# Antibody Fv substitutions against acyl carrier protein

Target, acyl carrier protein from Pseudomonadota: MDSVDFLARIADALDYDGKLVKGQNLEEIDVWDSLGILSIVELLEEMGVEVDINTINNLKTTDDLIAVAGNVIHE

Starting Fv, with heavy (HC) and light (LC) chains each numbered sequentially: VH: EVQLQQSGAELVKPGASVKLSCKASGYTSTNLIIHWVKQRPGRGLEWIGRIFLDVGHTKYNEKFKSKATLTVDKPSSTAYMQLSSLTSEDSAVYYCARRVLGVSSGLDYWGQGTTLTVSS VL: QAVVTQESALTTSPGETVTLTCRSSTGAVTDGYRVNWVQEKPDHLFTGLIGGTSNRMPGVPARFSGSLIGNKAALTITGAQTEDEAIYFCALAYNPRWVFGGGTKLTVL

A model of the two together, with the target as the first chain:
């Protein structure tokens, strides 16, 4: 999948009403909280990306999320 | 030993509501997810939704959002599914199944199923 | 809306290798989607076999393996046994939704 499709799936997992774009600060997203982070770990594992909750909790931007997804993302 | 024990068979009237239960035992993880699945003969399996047992966060299949309500009682490690406004289309066997984040990427253990019959 | 397609029925013999496949209507299964395989035996006995496309769950016999073949997911039973006669479902996670295939009835004669 490309990064646009990936961020759309992230927004859906968070129940976020807006559009996520590259370079966006995660702390400015009201649904980026402990429940949202669990849903992101769930989504990433469904994509075959094993991560722990602390790794996701420490991310700062949507670019960091794209980087964690690794090989799943191909532009 | 991991077990998912579901509540017994239900016979109910159209228009009523029913609350099915799924008790998880033999687990030690805090990241337990309970999924609910509907099985009707010839109709295969339909995913209803899932809930995190510890925190109660839910996701639903859009088809079931107005039919099913998932809840948890964390002290008893029990997940519940309430089905409302019952019709004959709701007659099925309902399963709970578990997933544990960081341990398994799939539904490893399944409950025995609860048969729901909606008849007038 | 995704449709997950499986063979309706397959027949094998004890000791043979059989492969069940799982296909999605929305594209190749290899493109960021993980597959689960579940076994249903008589009297509604469901057991998880494979998660994350290839990860065998604890207690599942080594003759069961999951893989990707072309644009499909596959469950392979190497040296099928008579107790492997069952219905096998695959499931794809399309967060927030999980979609099950129609199931493959495996007969072992």
């Amino acid at each position: 999948m490309d990064s646009v499709d990936f961020l759309a799936r992230i927004a859906d997992a968070l129940d976020y009403d807006g559009k996520l774009v590259k370079g966006q600060n995660l702390e400015e997203i009201d649904v980026w909280d402990s429940l949202g982070i669990l849903s992101i770990v769930e989504l990433l594992e469904e994509m075959g990306v094993e991560v722990d909750i602390n790794t996701i909790n420490n991310l700062k931007t949507t670019d960091d999320l794209i980087a964690v997804a690794g090989n799943v993302i191909h532009e | 030993e991991v077990q998912l024990q579901q509540s017994g068979a239900e016979l109910v009237k159209p228009g009523a509501s029913v609350k099915l239960s799924c008790k998880a035992s033999g687990y030690t993880s805090t990241n337990l997810i309970i999924h609910w699945v509907k099985q009707r003969p010839g109709r295969g399996l339909e995913w209803i939704g899932r809930i995190f047992l510890d925190v109660g966060h839910t996701k639903y299949n859009e088809k079931f959002k107005s039919k099913a309500t998932l809840t948890v009682d964390k002290p008893s490690s029990t997940a519940y599914m309430q089905l409302s406004s019952l019709t004959s289309e709701d007659s099925a066997v309902y399963y709970c199944a578990r997933r544990v984040l960081g341990v398994s990427s799939g539904l490893d253990y399944w409950g025995q199923g609860t048969t729901l019959t909606v008849s007038s | 809306q995704a449709v997950v397609t499986q063979e309706s029925a397959l027949t094998t013999s004890p000791g043979e290798t059989v492969t069940l496949t799982c296909r999605s209507s929305t594209g190749a299964v290899t493109d960021g989607y993980r597959v689960n395989w579940v076994q249903e035996k008589p009297d509604h006995l469901f057991t998880g076999l494979i998660g994350g496309t290839s990860n065998r769950m604890p207690g599942v016999p080594a003759r069961f393996s999951g893989s990707l073949i072309g644009n499909k997911a596959a469950l392979t039973i190497t040296g099928a046994q008579t107790e492997d006669e069952a219905i096998y479902f695959c499931a794809l996670a399309y967060n927030p939704r999980w979609v099950f295939g129609g199931g493959t009835k495996l007969t072992v004669l």

All structures and binding outcomes here come from computation rather than measurement.

## HC Lys59→Tyr / HC Arg99→Tyr

This double substitution was predicted to be deleterious relative to the starting design. HC Lys59 had formed a salt bridge with target Asp15 and hydrogen bonds to the backbone of target Asp12 and Ala13, while HC Arg99 paired with target Glu45 and Glu46. The candidate could not be placed reliably on the target. Removing positive charges from an acidic surface was a plausible cause, though neither substitution was tested alone.

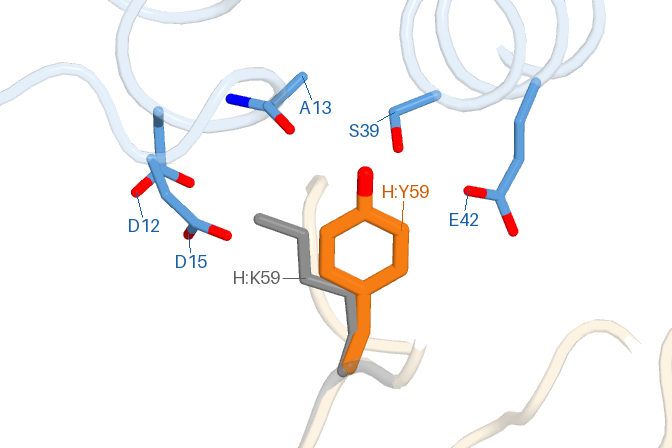
HC Lys59→Tyr overlaid on the earlier pose near target Asp12, Ala13 and Asp15, with the old side chain gray, the new one orange and target residues blue. Each close-up shows one of several predicted models, with close polar atoms joined by dashes; the text goes by what most predictions agree on, which may be fewer bonds.

## HC Ser104→Arg

Arginine at this CDR-H3 position was predicted to be deleterious. The serine had only grazed target Glu45, and its replacement left the binding mode uncertain. Arginine might seem a natural partner for glutamate, and the contacts did not explain the result. The starting design remained the current lead.

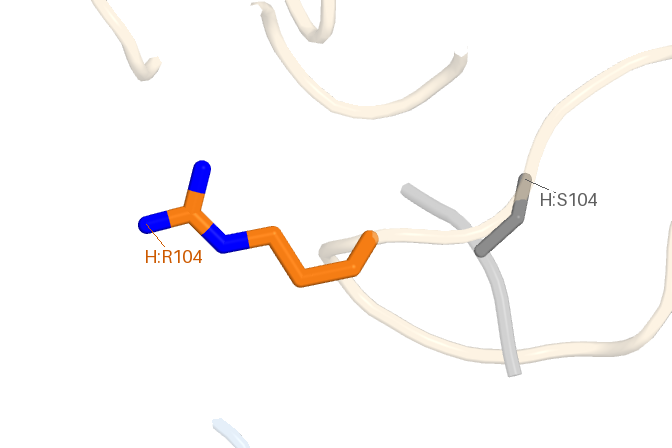
HC Ser104→Arg, with no target residue near enough to be drawn.

## HC Asn31→Leu / HC Gly102→Trp

Together, these substitutions were predicted to be beneficial, and the candidate became the current lead. In CDR-H3, HC Trp102 traded the glycine's backbone hydrogen bond to target Glu45 for packing against Val41 and Glu45. In CDR-H1, HC Leu31 only brushed target Leu38, much as the asparagine had.

Added nonpolar surface may have outweighed the losses, which included a backbone hydrogen bond between LC Arg34 and target Glu46. The gain could not be assigned to either substitution.

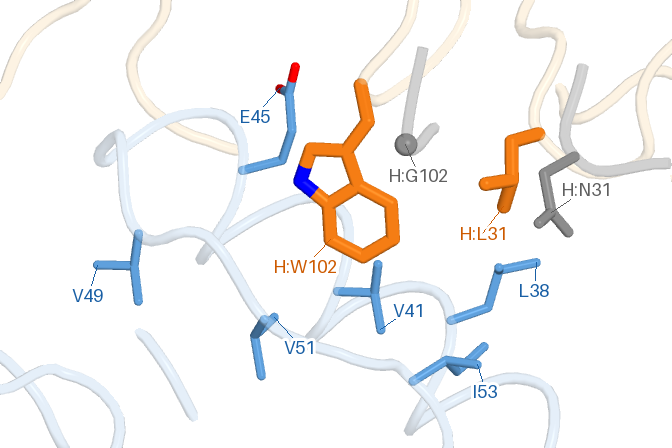
HC Gly102→Trp and HC Asn31→Leu with target Leu38, Val41, Glu45 and Ile53.

## HC Ser104→Arg / LC Gly32→Ser

This candidate was predicted to be strongly deleterious against the current lead and yielded no dependable model of the complex. HC Ser104 had been marginal to the interface, and LC Gly32 in CDR-L1 had no consistent target contact. The arginine had already fared poorly alone, so the serine's share was unknown.

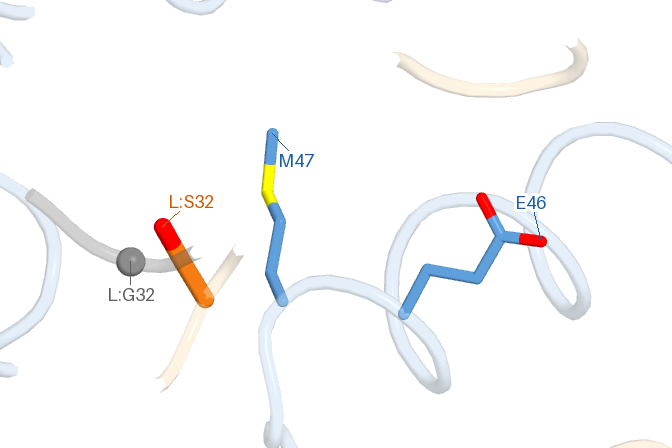
LC Gly32→Ser superimposed on the earlier pose beside target Glu46 and Met47.

## HC Arg99→Tyr / HC Ser104→Arg

The pairing was predicted to be strongly deleterious, with no well-defined binding mode. It preserved the net charge of CDR-H3 but removed the side chain that formed a salt bridge with target Glu45. A positive charge elsewhere in the loop was apparently no replacement, although HC Arg104 carried its own penalty.

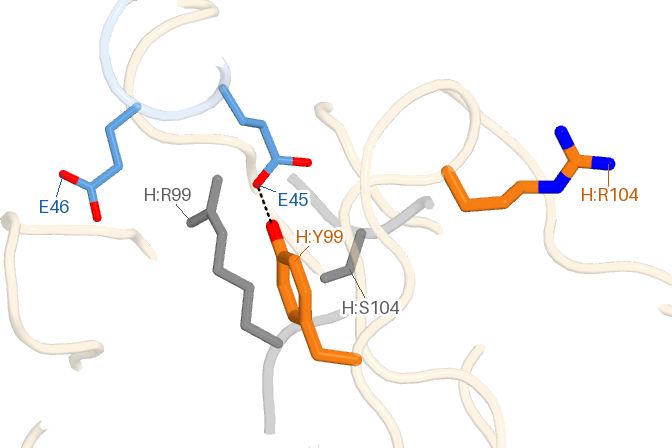
HC Arg99→Tyr and HC Ser104→Arg with target Glu45 and Glu46.

## HC His57→Val / LC Arg97→Pro

These changes were predicted to be deleterious and were dropped. In CDR-H2, HC Val57 kept the histidine's packing on target Leu35 but could not reproduce its hydrogen bond to Ser39. In CDR-L3, proline gave up the arginine's faint contact with target Asp12.

HC Arg99 gained a salt bridge to target Glu42, while HC Lys59 lost the one to Asp15. The lost polar contacts or a stiffer loop could have been responsible.

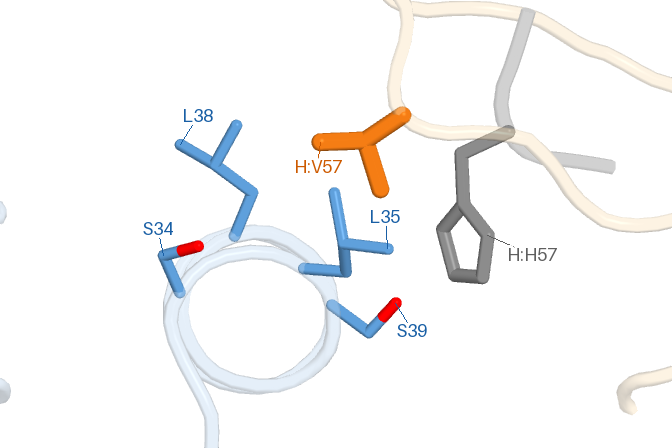
HC His57→Val with target Ser34, Leu35, Leu38 and Ser39.

## HC Trp102→Gly / LC Arg34→Gly

The move to two glycines was predicted to be strongly beneficial, making this the current lead. HC Gly102 gave up the tryptophan's packing and recovered its backbone hydrogen bond to target Glu45. In CDR-L1, LC Arg34 had rested against target Glu46, whereas glycine made only glancing contact with Glu46 and Met47.

The Fv shifted on the target. HC Leu31 now packed against target Ile53, and HC His57 switched its hydrogen bond from target Ser39 to Asp15. Shedding bulk may have allowed a better overall fit, but the two contributions were not separated. Only HC Leu31 and LC Gly34 now differed from the start.

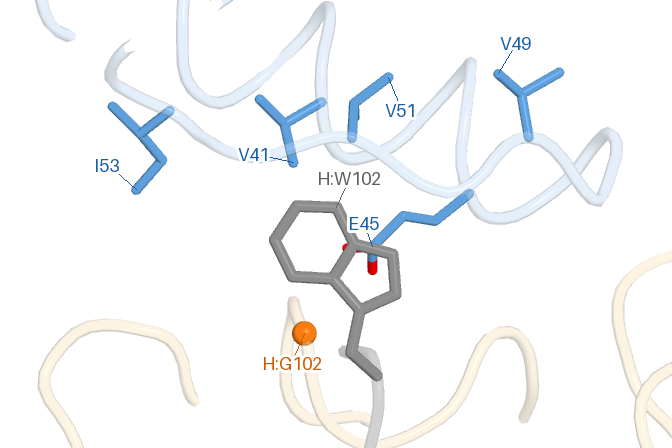
HC Trp102→Gly with target Val41, Glu45, Val49, Val51 and Ile53.

## LC Gly34→Lys / LC Gly52→Lys

Introducing both lysines was predicted to be strongly deleterious, and no reliable complex emerged. Both glycines had lightly touched the end of a target helix, with LC Gly52 in CDR-L2 lying along Glu45 through Gly48. Two long side chains may have crowded this spot despite their complementary charge.

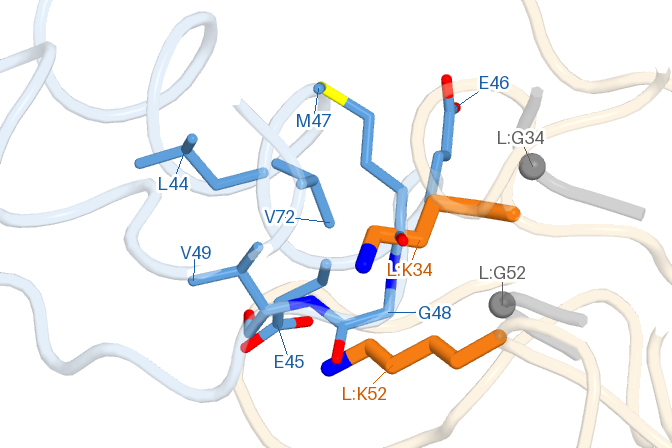
LC Gly52→Lys and LC Gly34→Lys laid onto the earlier pose near target Glu45, Glu46, Met47 and Gly48.

## HC Phe52→Leu / LC Gly52→Asp

This combination was predicted to be strongly deleterious, leaving the Fv's placement unresolved. HC Phe52 in CDR-H2 had packed against target Leu38 and Glu42, and leucine offered less surface. LC Asp52 added both bulk and negative charge near target Glu45 and Glu46. Either could have mattered, though the lysine candidate was also consistent with limited room at LC position 52.

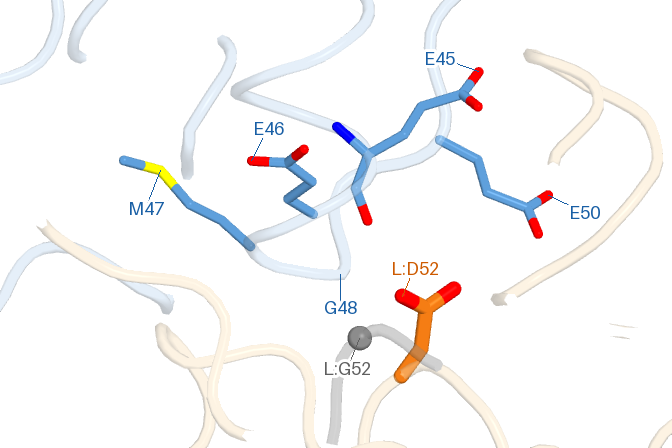
LC Gly52→Asp with target Glu45, Glu46, Met47, Gly48 and Glu50.

## LC Pro96→Leu

This single CDR-L3 substitution was predicted to be beneficial and was carried into the current lead. Proline had made no persistent contact. Leucine packed against target Ala13, Glu42 and Leu43, and its backbone formed a hydrogen bond with Glu46.

The gain probably reflected nonpolar packing, a backbone NH that proline lacks, or both. It came even though HC Arg99 lost its salt bridge to target Glu46.

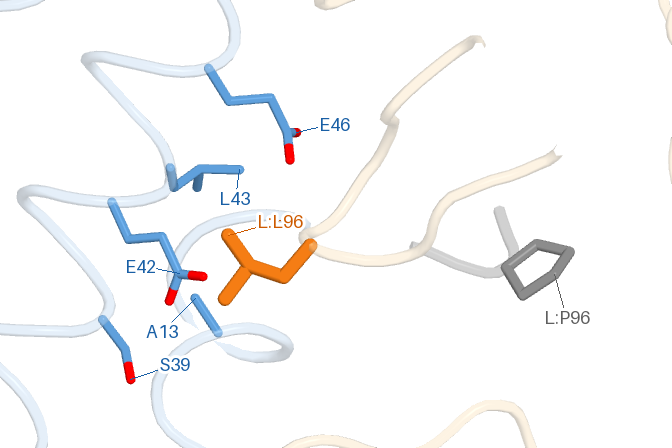
LC Pro96→Leu, with the old binder laid onto the new pose, beside target Ala13, Glu42, Leu43 and Glu46.

## LC Gly34→Lys / LC Arg97→His

The net effect was predicted to be neutral, so the current lead stood. LC Lys34 packed against target Glu46, while LC His97 lost the arginine's salt bridge to target Asp12. HC Arg50 and HC His57 gained hydrogen bonds to target Ser39, but CDR-L1 lost contacts with Arg9, Val72 and His74.

A long side chain could therefore fit at LC position 34 in this background. That cast more suspicion on LC Lys52 in the earlier double-lysine candidate.

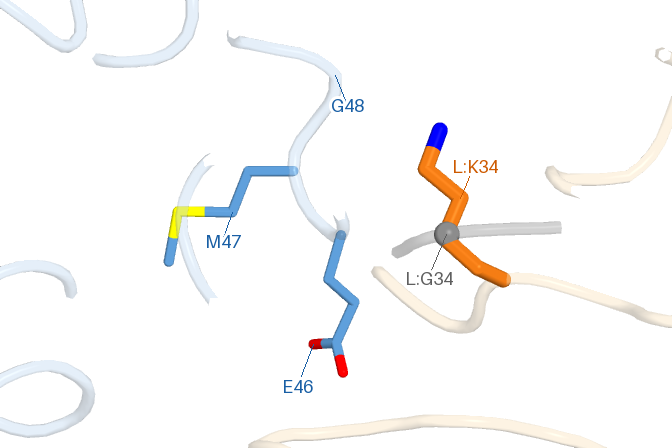
LC Gly34→Lys with target Glu46, Met47 and Gly48.

## HC Leu101→Val / LC Ala93→Val

The two valines were predicted to be neutral and were not retained. HC Leu101 had spanned target Val41, Glu42 and Glu45, whereas valine reached only Val41. LC Val93 sat against target Glu46 as alanine had. New packing by HC Leu31 and HC Phe52, on target Leu38 and Leu35 respectively, may have offset the shorter reach.

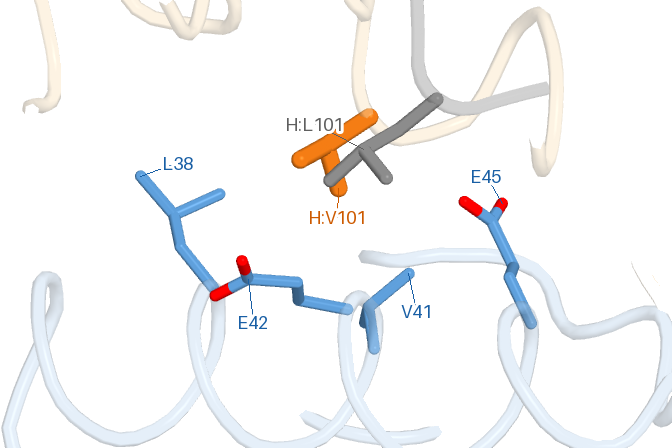
HC Leu101→Val with target Leu38, Val41, Glu42 and Glu45.

## HC Arg99→Asp / LC Tyr94→Thr

These substitutions were predicted to be strongly deleterious, and the complex could not be modelled with confidence. HC Arg99 by now only skimmed target Glu42, Glu45 and Glu46, but aspartate would likely be repelled by that cluster even without close contact. Threonine also removed the ring with which LC Tyr94 packed against target Arg9, so the cause remained ambiguous.

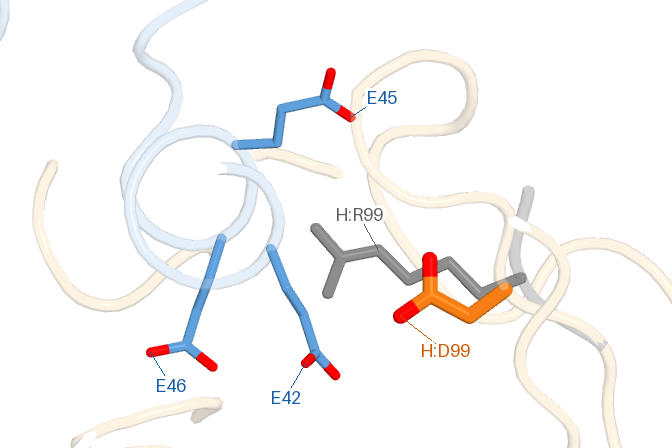
HC Arg99→Asp overlaid on the earlier pose near target Glu42, Glu45 and Glu46.

## LC Leu96→Val

Shortening this side chain was predicted to be neutral, and leucine stayed. Valine lost the packing on target Ala13 and Leu43 but kept the contact with Glu42 and the backbone hydrogen bond to Glu46. Those shared features probably explained the advantage over proline better than leucine's length did, although new contacts elsewhere, such as HC Ser105 with the backbone of target Glu45, may have compensated.

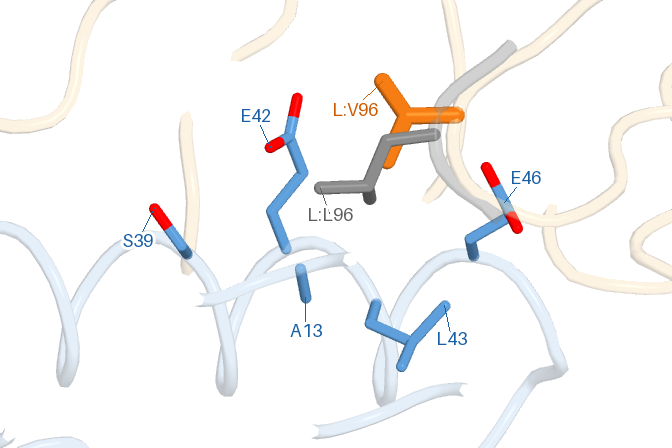
LC Leu96→Val with target Ala13, Glu42, Leu43 and Glu46.

## HC Arg50→Tyr / HC Ser105→Asp

This pair was predicted to be neutral, leaving the current lead unchanged. In CDR-H2, HC Tyr50 replaced the arginine's salt bridge to target Glu42 with a hydrogen bond and packing against the same residue. HC Asp105 lost the serine's slight contact with target Glu45. The Fv thus tolerated a more negative charge, perhaps because Glu42 kept a partner and the aspartate stayed clear of the target.

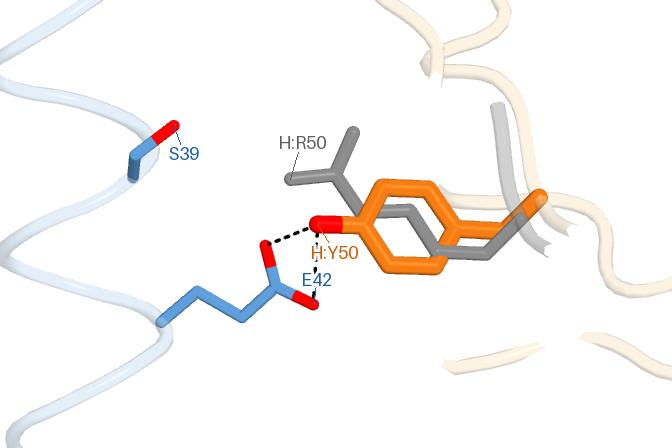
HC Arg50→Tyr with target Ser39 and Glu42.

## The resulting design

The best design carried HC Asn31→Leu / LC Arg34→Gly / LC Pro96→Leu. It had a confidently modelled interface and was predicted to be a large improvement over the start.

Final sequences: VH: EVQLQQSGAELVKPGASVKLSCKASGYTSTLLIIHWVKQRPGRGLEWIGRIFLDVGHTKYNEKFKSKATLTVDKPSSTAYMQLSSLTSEDSAVYYCARRVLGVSSGLDYWGQGTTLTVSS VL: QAVVTQESALTTSPGETVTLTCRSSTGAVTDGYGVNWVQEKPDHLFTGLIGGTSNRMPGVPARFSGSLIGNKAALTITGAQTEDEAIYFCALAYNLRWVFGGGTKLTVL

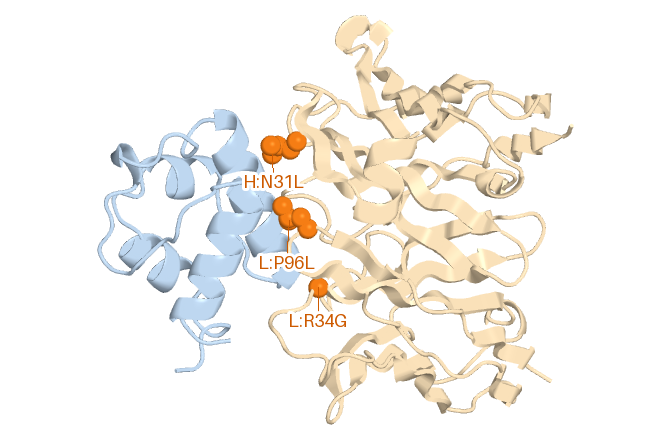
The whole final complex, with the target pale blue, the binder pale orange and side chains that differ from the start as orange spheres.

## What the predictions favored

The interface centered on the target helix running from Leu35 to Met47. Its hydrophobic residues Leu35, Leu38 and Val41 were met by nonpolar HC Val55, HC Phe52 and HC Leu101, respectively. Target Glu42 was covered by HC Ile33 and accepted either arginine or tyrosine at HC position 50. Target Glu45 and Glu46 took backbone hydrogen bonds from HC Gly102, LC Asn95 and LC Leu96. The clearest single gain was an aliphatic residue in place of proline at LC position 96, with valine doing about as well as leucine.

At the edges, HC Lys59 and LC Arg97 paired with target Asp15 and Asp12, LC Tyr94 packed on target Arg9, and LC Asp31 hydrogen-bonded to target His74.

The predictions favored keeping HC Arg99 and glycine at LC position 52, and the largest step came with glycines at HC position 102 and LC position 34, although all of that evidence came from paired substitutions. They argued against arginine at HC position 104 and, less directly, against acidic side chains facing the target's glutamate cluster. Despite that acidic surface, extra positive charge brought no predicted gain.